Client: My target is sarcosine oxidase subunit gamma from Acidimicrobiia: MAESPAFESPVVRSYESSSGGPLMLTDASATTKWLVRAETGGAAADRMDAPFGSSRTAGGGAFVMGSRPGEWIVTGPADAVAEVVAGLDGVDSSEFVTALDWTHGRALFLVTGTDAPRMLEKVCSLDWSDAMTPNGAVASASVAKVTCDIARYDGDSAPTYMIFCDRSFGQYLFDALIDAGDEFGLAVGLPNG

My starting design is an 81-residue minibinder: MKFKIVFMITGEEFEFEKLEEMIEFSKKRGNVFKPVKVIVENEKGKEASYIEPAVDTIQAYESGDFKEYHKEKTGKDFDDL

Modelled complex:
């Protein structure tokens, strides 16, 4: 097809909109996401500059996370993500480097608030303490029995946990996160229409 | 027309006369994955709002789709607030 259809979130169930609160879940599945794979120790890996298990920010609001050895997820505003990916131009043709647009294939959910670690402990066995999962940490883990890539990003306020999963599990995982957050007063930040 | 962004966790609120100013502010701040309430208010004081990570509003603006995005999020036409 010469034109892509408009993005549709894997979260299709309607939820009552919330006025917000100190612990929030938001569906960011429409956010641009790219998967970069490259040889470890090569020029592309150096340009990504996010070792496995860690992350960094880039200009324009892009976020680069080292999700596996030789593999990165780049997410954020589309133009900013495109600039990060374009920074791989001119890598020696002898190096294996690929970049794939994952926007339509992955769900992305954001859990923000100081109670997020306590909420996530209910559905994920990672050690969520600041010592073991500090700002910028990246891990692969099971969340409510769904394989996820997870990053912690604090920015200028309470931590945000970015949780990526295969789109086919998006509705299930979103509902599981709502259930996990119920005892903490989780607010769901979705539009009313 | 006024554009406001409220950072939902901290309650910090910022106001702009132009949409592009709000977008540039959000990008410079670099904290685009935090939940925000985006509020559009017309000159008569009528408003519509939605809550999301700031990154998605930035993306809609950059693609030229902000009016359609606003309608999808609020259920209200941007021009008919």
């Amino acid at each position: 097809m010469a034109e892509s259809p408009a993005f549709e979130s894997p979260v299709v169930r309607s939820y009552e909109s919330s006025s917000g609160g100190p612990l929030m879940l938001t569906d960011a599945s429409a956010t641009t996401k790219w998967l970069v794979r490259a040889e470890t120790g090569g020029a592309a890996a150096d340009r990504m500059d996010a070792p496995f298990g860690s992350s960094r920010t880039a200009g324009g609001g892009a976020f680069v996370m080292g999700s596996r050895p030789g593999e990165w997820i780049v997410t954020g505003p589309a133009d900013a993500v495109a600039e990060v990916v374009a920074g791989l131009d001119g890598v020696d043709s002898s190096e294996f480097v690929t970049a794939l647009d994952w926007t339509h294939g992955r769900a992305l959910f954001l859990v923000t608030g100081t109670d997020a670690p306590r909420m996530l402990e209910k559905v994920c066995s990672l050690d969520w303490s600041d010592a073991m999962t500090p700002n910028g940490a990246v891990a692969s883990a099971s969340v409510a029995k769904v394989t996820c890539d997870i990053a912690r990003y604090d920015g200028d306020s309470a931590p945000t946990y970015m949780i990526f999963c295969d789109r086919s599990f998006g509705q299930y995982l979103f509902d599981a996160l709502i259930d996990a957050g119920d005892e903490f007063g989780l607010a769901v930040g979705l539009p009313n229409g | 027309m006024k554009f406001k962004i409220v950072f939902m966790i901290t309650g910090e609120e910022f106001e702009f006369e132009k949409l592009e100013e709000m977008i540039e502010f959000s990008k410079k701040r670099g904290n685009v994955f935090k939940p925000v309430k985006v509020i559009v208010e017309n000159e008569k004081g009528k408003e519509a709002s939605y809550i999301e990570p700031a990154v998605d509003t930035i993306q809609a603006y950059e693609s030229g789709d902000f009016k359609e995005y606003h309608k999808e999020k609020t259920g209200k036409d941007f021009d008919d607030l």

What does the site look like?

Consultant: The structures and binding effects here all come from computation, not measurement. Binder Phe33 sits against a largely hydrophobic patch that includes target Phe63, Leu110 and Met162. The binder's Pro35, Ile51 and Pro53 add packing from strands, while its Gln59 hydrogen-bonds to the target backbone. Binder Arg29 and Lys34 engage the loop around target Asp156.

Client: Assume we change binder phenylalanine 7 to aspartate. Does predicted binding drop?

Consultant: No, it stays about level. Neither residue makes steady target contact from this first-strand position. We keep the starting design.

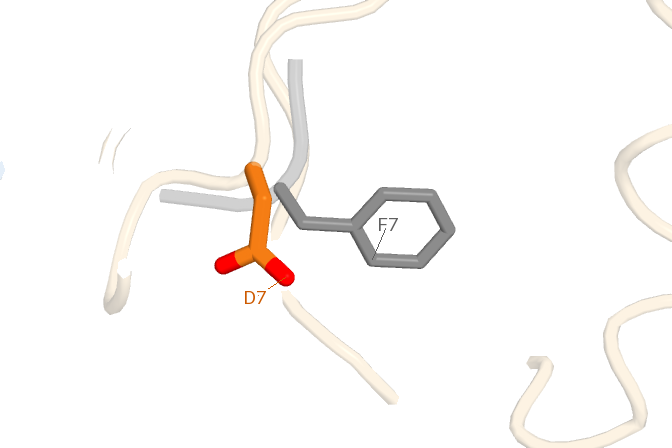
Phenylalanine 7 to aspartate, with the old side chain gray and the new orange; target residues, blue elsewhere, are too distant to appear. Here and below, any dashes link polar atoms that lie close in one sampled model; the discussion ignores those that don't recur across predictions.

Client: Which way does binding move with valine 32 to alanine plus lysine 73 to glutamine?

Consultant: Downward, by prediction. The smaller loop residue Ala32 only grazes target Gly61, while Gln73 still rests against target Pro191. Lost loop packing may be responsible, but neither substitution is tested alone.

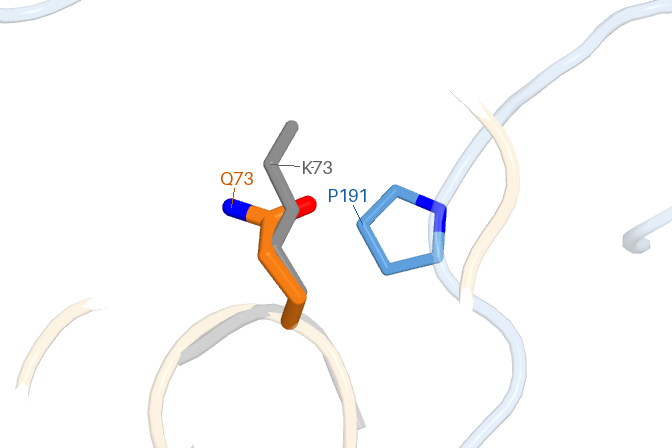
Lysine 73 to glutamine, beside target Pro191.

Client: Would skipping lysine 34 to leucine with glutamine 59 to glutamate mean missing a better binder?

Consultant: No, predicted binding falls sharply. Both original side chains hydrogen-bond to the target backbone, and neither replacement can donate such bonds. That may explain it, though this mutant has no reliable placement to inspect.

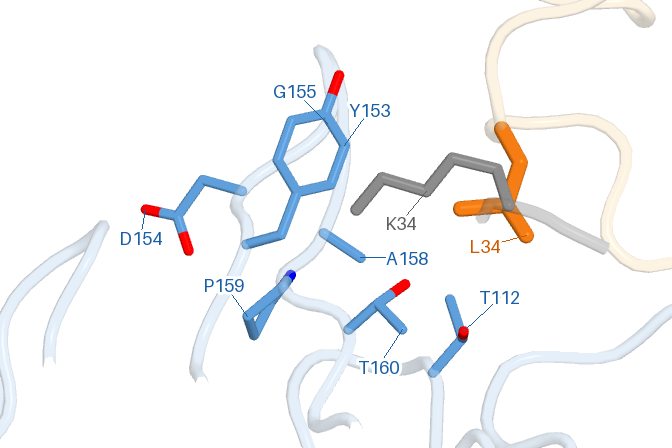
Lysine 34 to leucine, near target Asp154, Ala158 and Thr160.

Client: Predict the consequence of asparagine 31 to tyrosine with proline 35 to glutamine.

Consultant: Probably weaker engagement. Tyr31 gives up the loop's hydrogen bond to target Asp156. Gln35 gains one to target Gly189 but leaves target Thr112, and binder Phe33 loses target Leu110. Proline's rigidity may help position that loop.

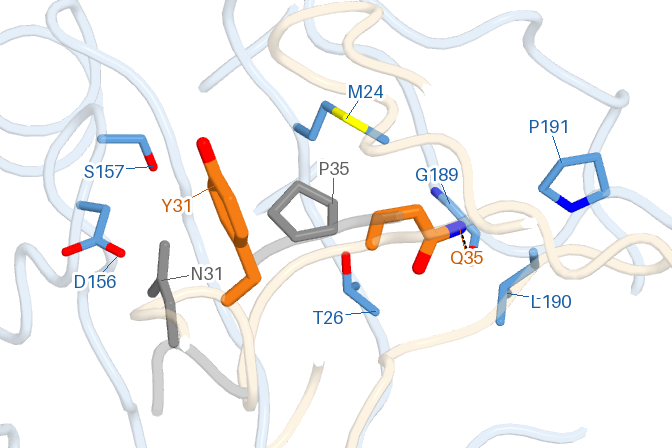
Proline 35 to glutamine and asparagine 31 to tyrosine, with target Met24, Asp156 and Gly189.

Client: Your verdict on lysine 34 to glutamate with isoleucine 51 to lysine: tighter, looser or the same?

Consultant: Far looser, by prediction, with no dependable bound arrangement. Glutamate may be repelled by the target's acidic loop, while lysine puts a charge where isoleucine lay against target Ser19 and Gly189.

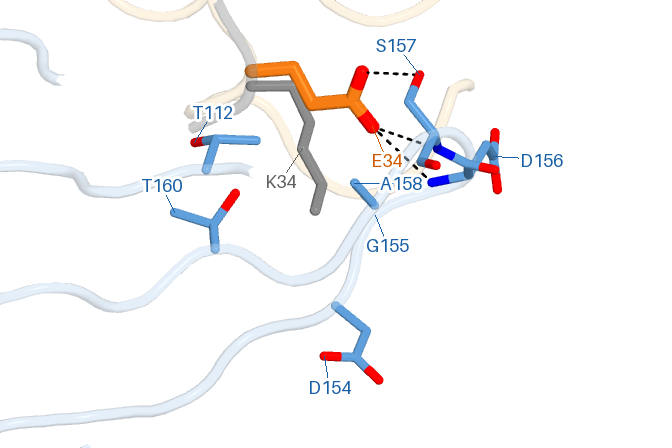
Lysine 34 to glutamate, near target Asp154 and Asp156.

Client: My budget covers only improvements. Does proline 53 to lysine with glutamate 72 to serine qualify?

Consultant: It doesn't; computed binding falls steeply, and the binder's placement becomes uncertain. Pro53 nestles against target Thr26, Ala28 and Leu110, where a long, charged chain probably fits poorly. Binder Glu72 has no lasting contact, though its replacement could contribute.

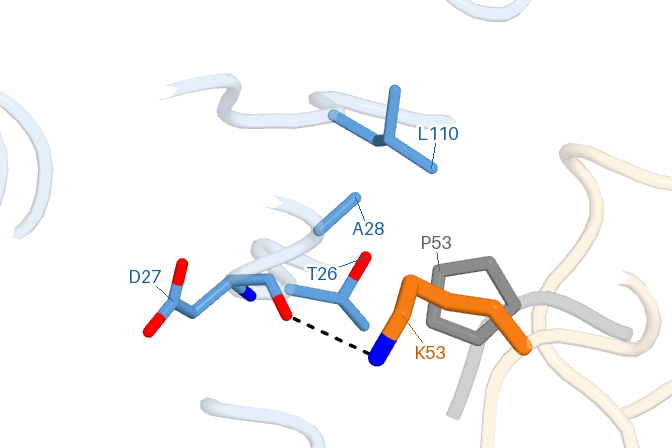
Proline 53 to lysine, beside target Thr26, Ala28 and Leu110.

Client: Assume arginine 29 to lysine and lysine 34 to serine. Is binding predicted to drop?

Consultant: No, it's predicted to rise, making this the best design so far. The salt bridge to target Asp156 fades and binder Lys34's hydrogen bonds vanish, while binder Asn31 gains one to the backbone of target Tyr153. These contacts don't readily explain the gain.

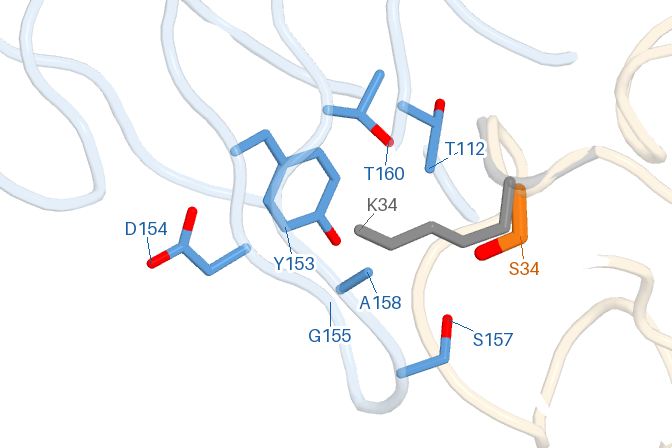
Lysine 34 to serine, near target Tyr153, Ser157 and Thr160.

Client: Building on that, which direction for aspartate 56 to glutamate?

Consultant: Upward: predicted binding improves, and we carry it forward. On the second helix, Glu56 keeps the hydrogen bond to target Thr31, adds one to its backbone, and meets target Ala28 and Ala30. The extra methylene probably supplies the reach.

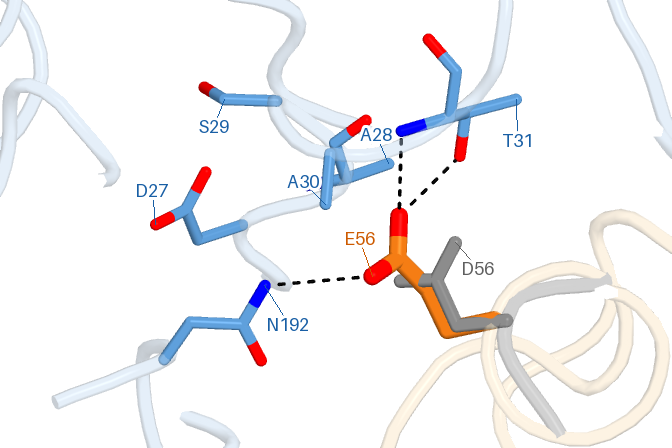
Aspartate 56 to glutamate, beside target Ala28, Ala30 and Thr31.

Client: If I leave out valine 32 to leucine with glutamate 62 to isoleucine, do I miss an improvement?

Consultant: No, modelled binding declines greatly. Leu32 keeps valine's partners. Ile62 escapes a like charge at target Asp79, but loses packing and a backbone hydrogen bond there, touching target Pro77 instead. Binder Gln59 also loses its bond to target Ala30, so the helix may sit less well.

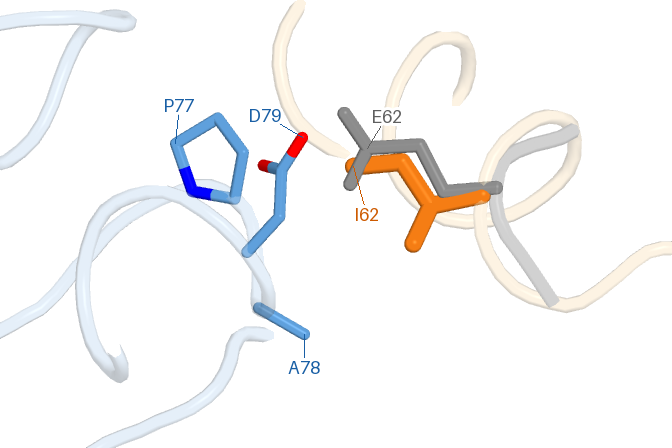
Glutamate 62 to isoleucine, with target Pro77, Ala78 and Asp79.

Client: What do you predict for isoleucine 51 to asparagine?

Consultant: Probably much weaker engagement. Packing against target Ser19 and Gly189 gives way to glancing contacts, and binder Glu56 loses its bonds to target Thr31. The nonpolar, branched side chain seems to help seat the wider interface.

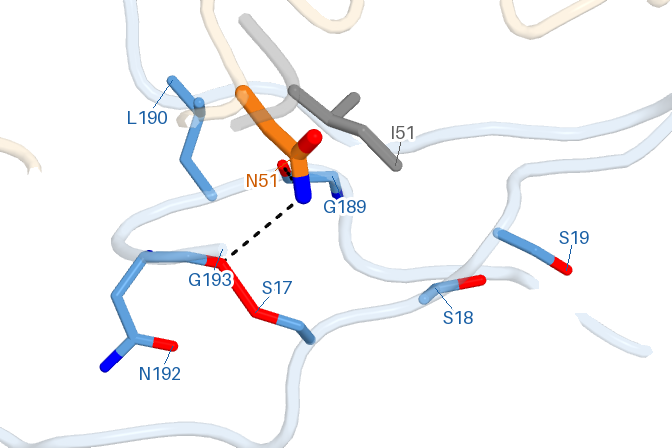
Isoleucine 51 to asparagine, near target Ser19 and Gly189.

Client: Tighter, looser or the same for phenylalanine 7 to aspartate with glutamate 56 to leucine?

Consultant: About the same, as modelled, so neither is adopted here. Leu56 lies against target Ala30 and Thr31 without glutamate's hydrogen bonds, while Asp7 bonds to target Ser157. Gains and losses may cancel.

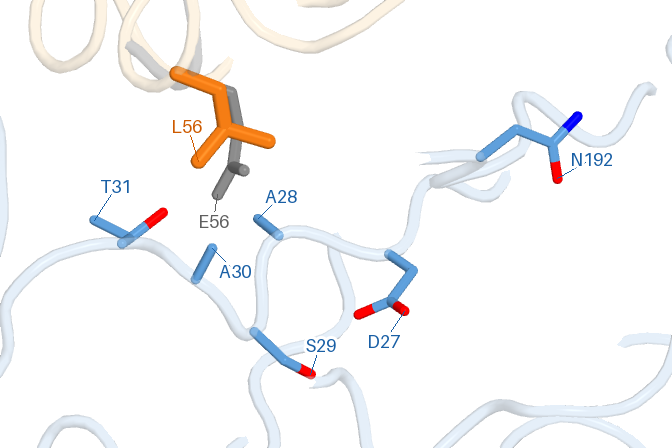
Glutamate 56 to leucine, beside target Ala30 and Thr31.

Client: Does glutamate 56 to asparagine with glutamine 59 to aspartate earn a place in my budget?

Consultant: It doesn't; predicted binding goes down. Asn56 retains only a bond to target Thr31. Asp59 holds target Ala78 but loses target Ala30 and Thr32. Both side chains may be too short.

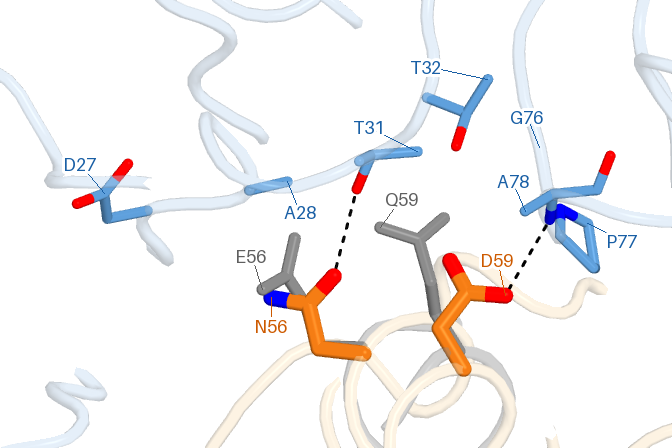
Glutamine 59 to aspartate and glutamate 56 to asparagine, with target Thr31, Thr32 and Ala78.

Client: Suppose we introduce lysine 29 to histidine and glutamine 59 to tyrosine. Does binding drop?

Consultant: Yes, it's predicted to. In the best design so far, Lys29 does form a salt bridge with target Asp156, which histidine loses. Tyr59 merely leans on target Ala30, its ring apparently unable to reproduce glutamine's hydrogen bonds.

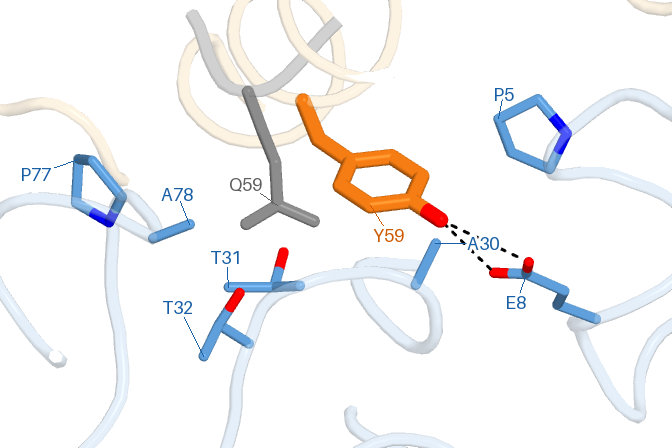
Glutamine 59 to tyrosine, near target Ala30, Thr32 and Ala78.

Client: Which direction for isoleucine 9 to methionine with isoleucine 58 to tyrosine?

Consultant: Downward: computed binding deteriorates. Loop residue Met9 reaches additional target residues and Tyr58 keeps target Pro77, but the binder's Gly30 and Asn31 lose target Tyr153, and its Ile51 leaves target Ser19. The longer side chains may displace other contacts.

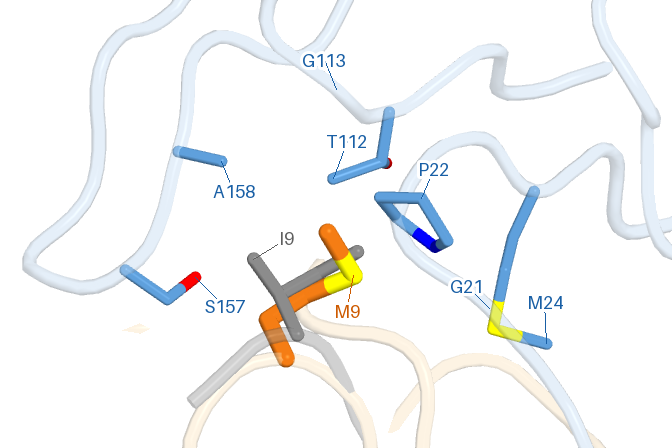
Isoleucine 9 to methionine, with target Pro22, Met24 and Thr112.

Client: Would omitting glutamate 56 to leucine with tyrosine 69 to phenylalanine cost me a better binder?

Consultant: Yes, keep this mutant; it's predicted to bind better and becomes the best design so far. Leu56 gives up hydrogen bonds but packs against target Ala30 and Thr31. Position 69, on the binder's third helix, has no steady target contact either way. Leucine with Asp7 was level, so Phe69 may help indirectly, but the contacts don't settle it.

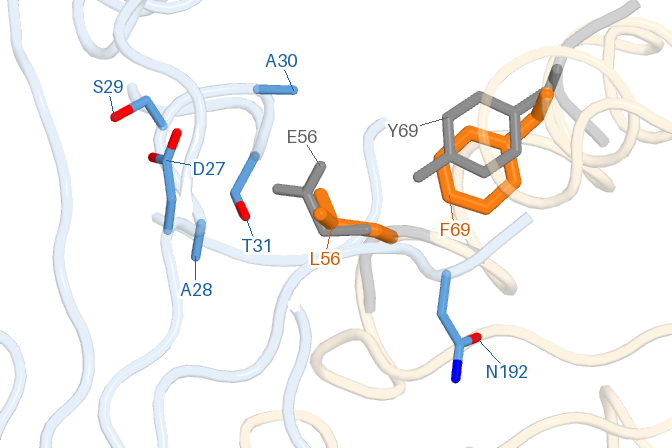
Glutamate 56 to leucine and tyrosine 69 to phenylalanine, with target Ala30 and Thr31.

Client: What follows from lysine 29 to leucine with glutamate 52 to serine?

Consultant: Far weaker predicted engagement, with no trustworthy placement. Leucine cannot keep the salt bridge to target Asp156. Glu52 only brushes target Asp27 and Pro191, but might support its own strand. Either could matter.

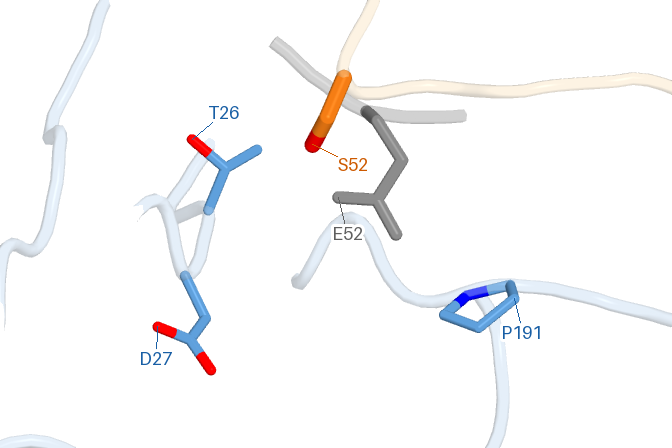
Glutamate 52 to serine, overlaid on the earlier design's pose, near target Thr26, Asp27 and Pro191.

Client: And your verdict on isoleucine 51 to histidine?

Consultant: Looser, by prediction. Histidine exchanges packing against target Ser19 for a hydrogen bond to the backbone of target Ser18, which apparently doesn't compensate.

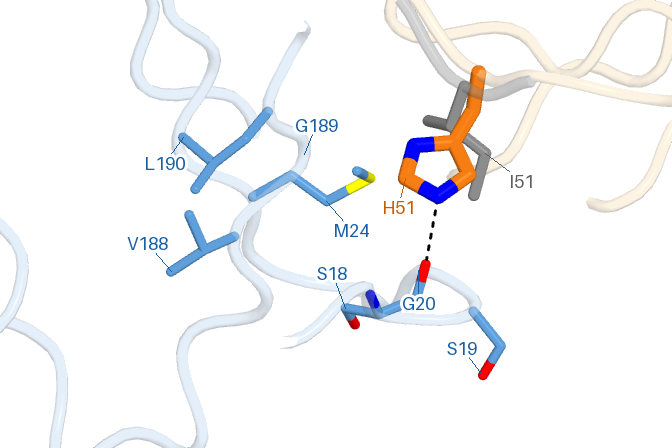
Isoleucine 51 to histidine, beside target Ser18 and Ser19.

Client: Which design is best overall?

Consultant: The one carrying Lys29, Ser34, Leu56 and Phe69, predicted to bind far better than the start: MKFKIVFMITGEEFEFEKLEEMIEFSKKKGNVFSPVKVIVENEKGKEASYIEPAVLTIQAYESGDFKEFHKEKTGKDFDDL

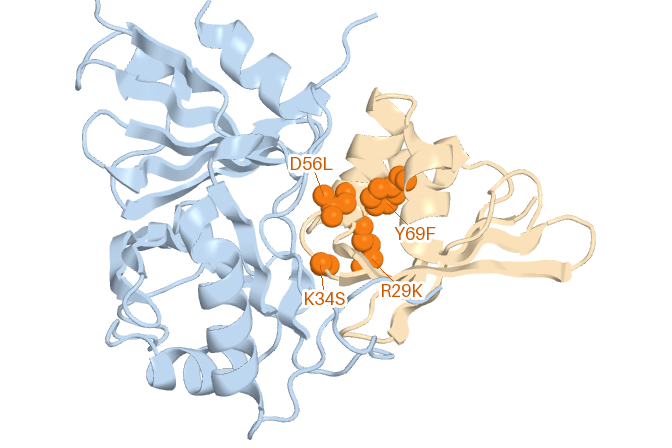
The final complex, with the target pale blue, the binder pale orange and side chains that differ from the start as orange spheres.

Client: So what does this target want from a binder?

Consultant: The predictions favor nonpolar packing bordered by well-placed polar groups. Binder Phe33 covers the hydrophobic patch, though it is never varied. Ile51 beats both polar replacements tried alone. Evidence from paired substitutions supports keeping the binder's Val32, Pro35, Pro53 and Glu62, its Gln59 for backbone hydrogen bonds, and a positive residue at 29 facing target Asp156.

At binder position 56, glutamate beats the shorter aspartate, and leucine also serves. At 34, small, polar serine is accommodated, whereas leucine and glutamate appear only in much poorer pairs. The predictions discourage shortening or enlarging Gln59, putting lysine at 51 or 53, and adding bulk merely to touch more of the target.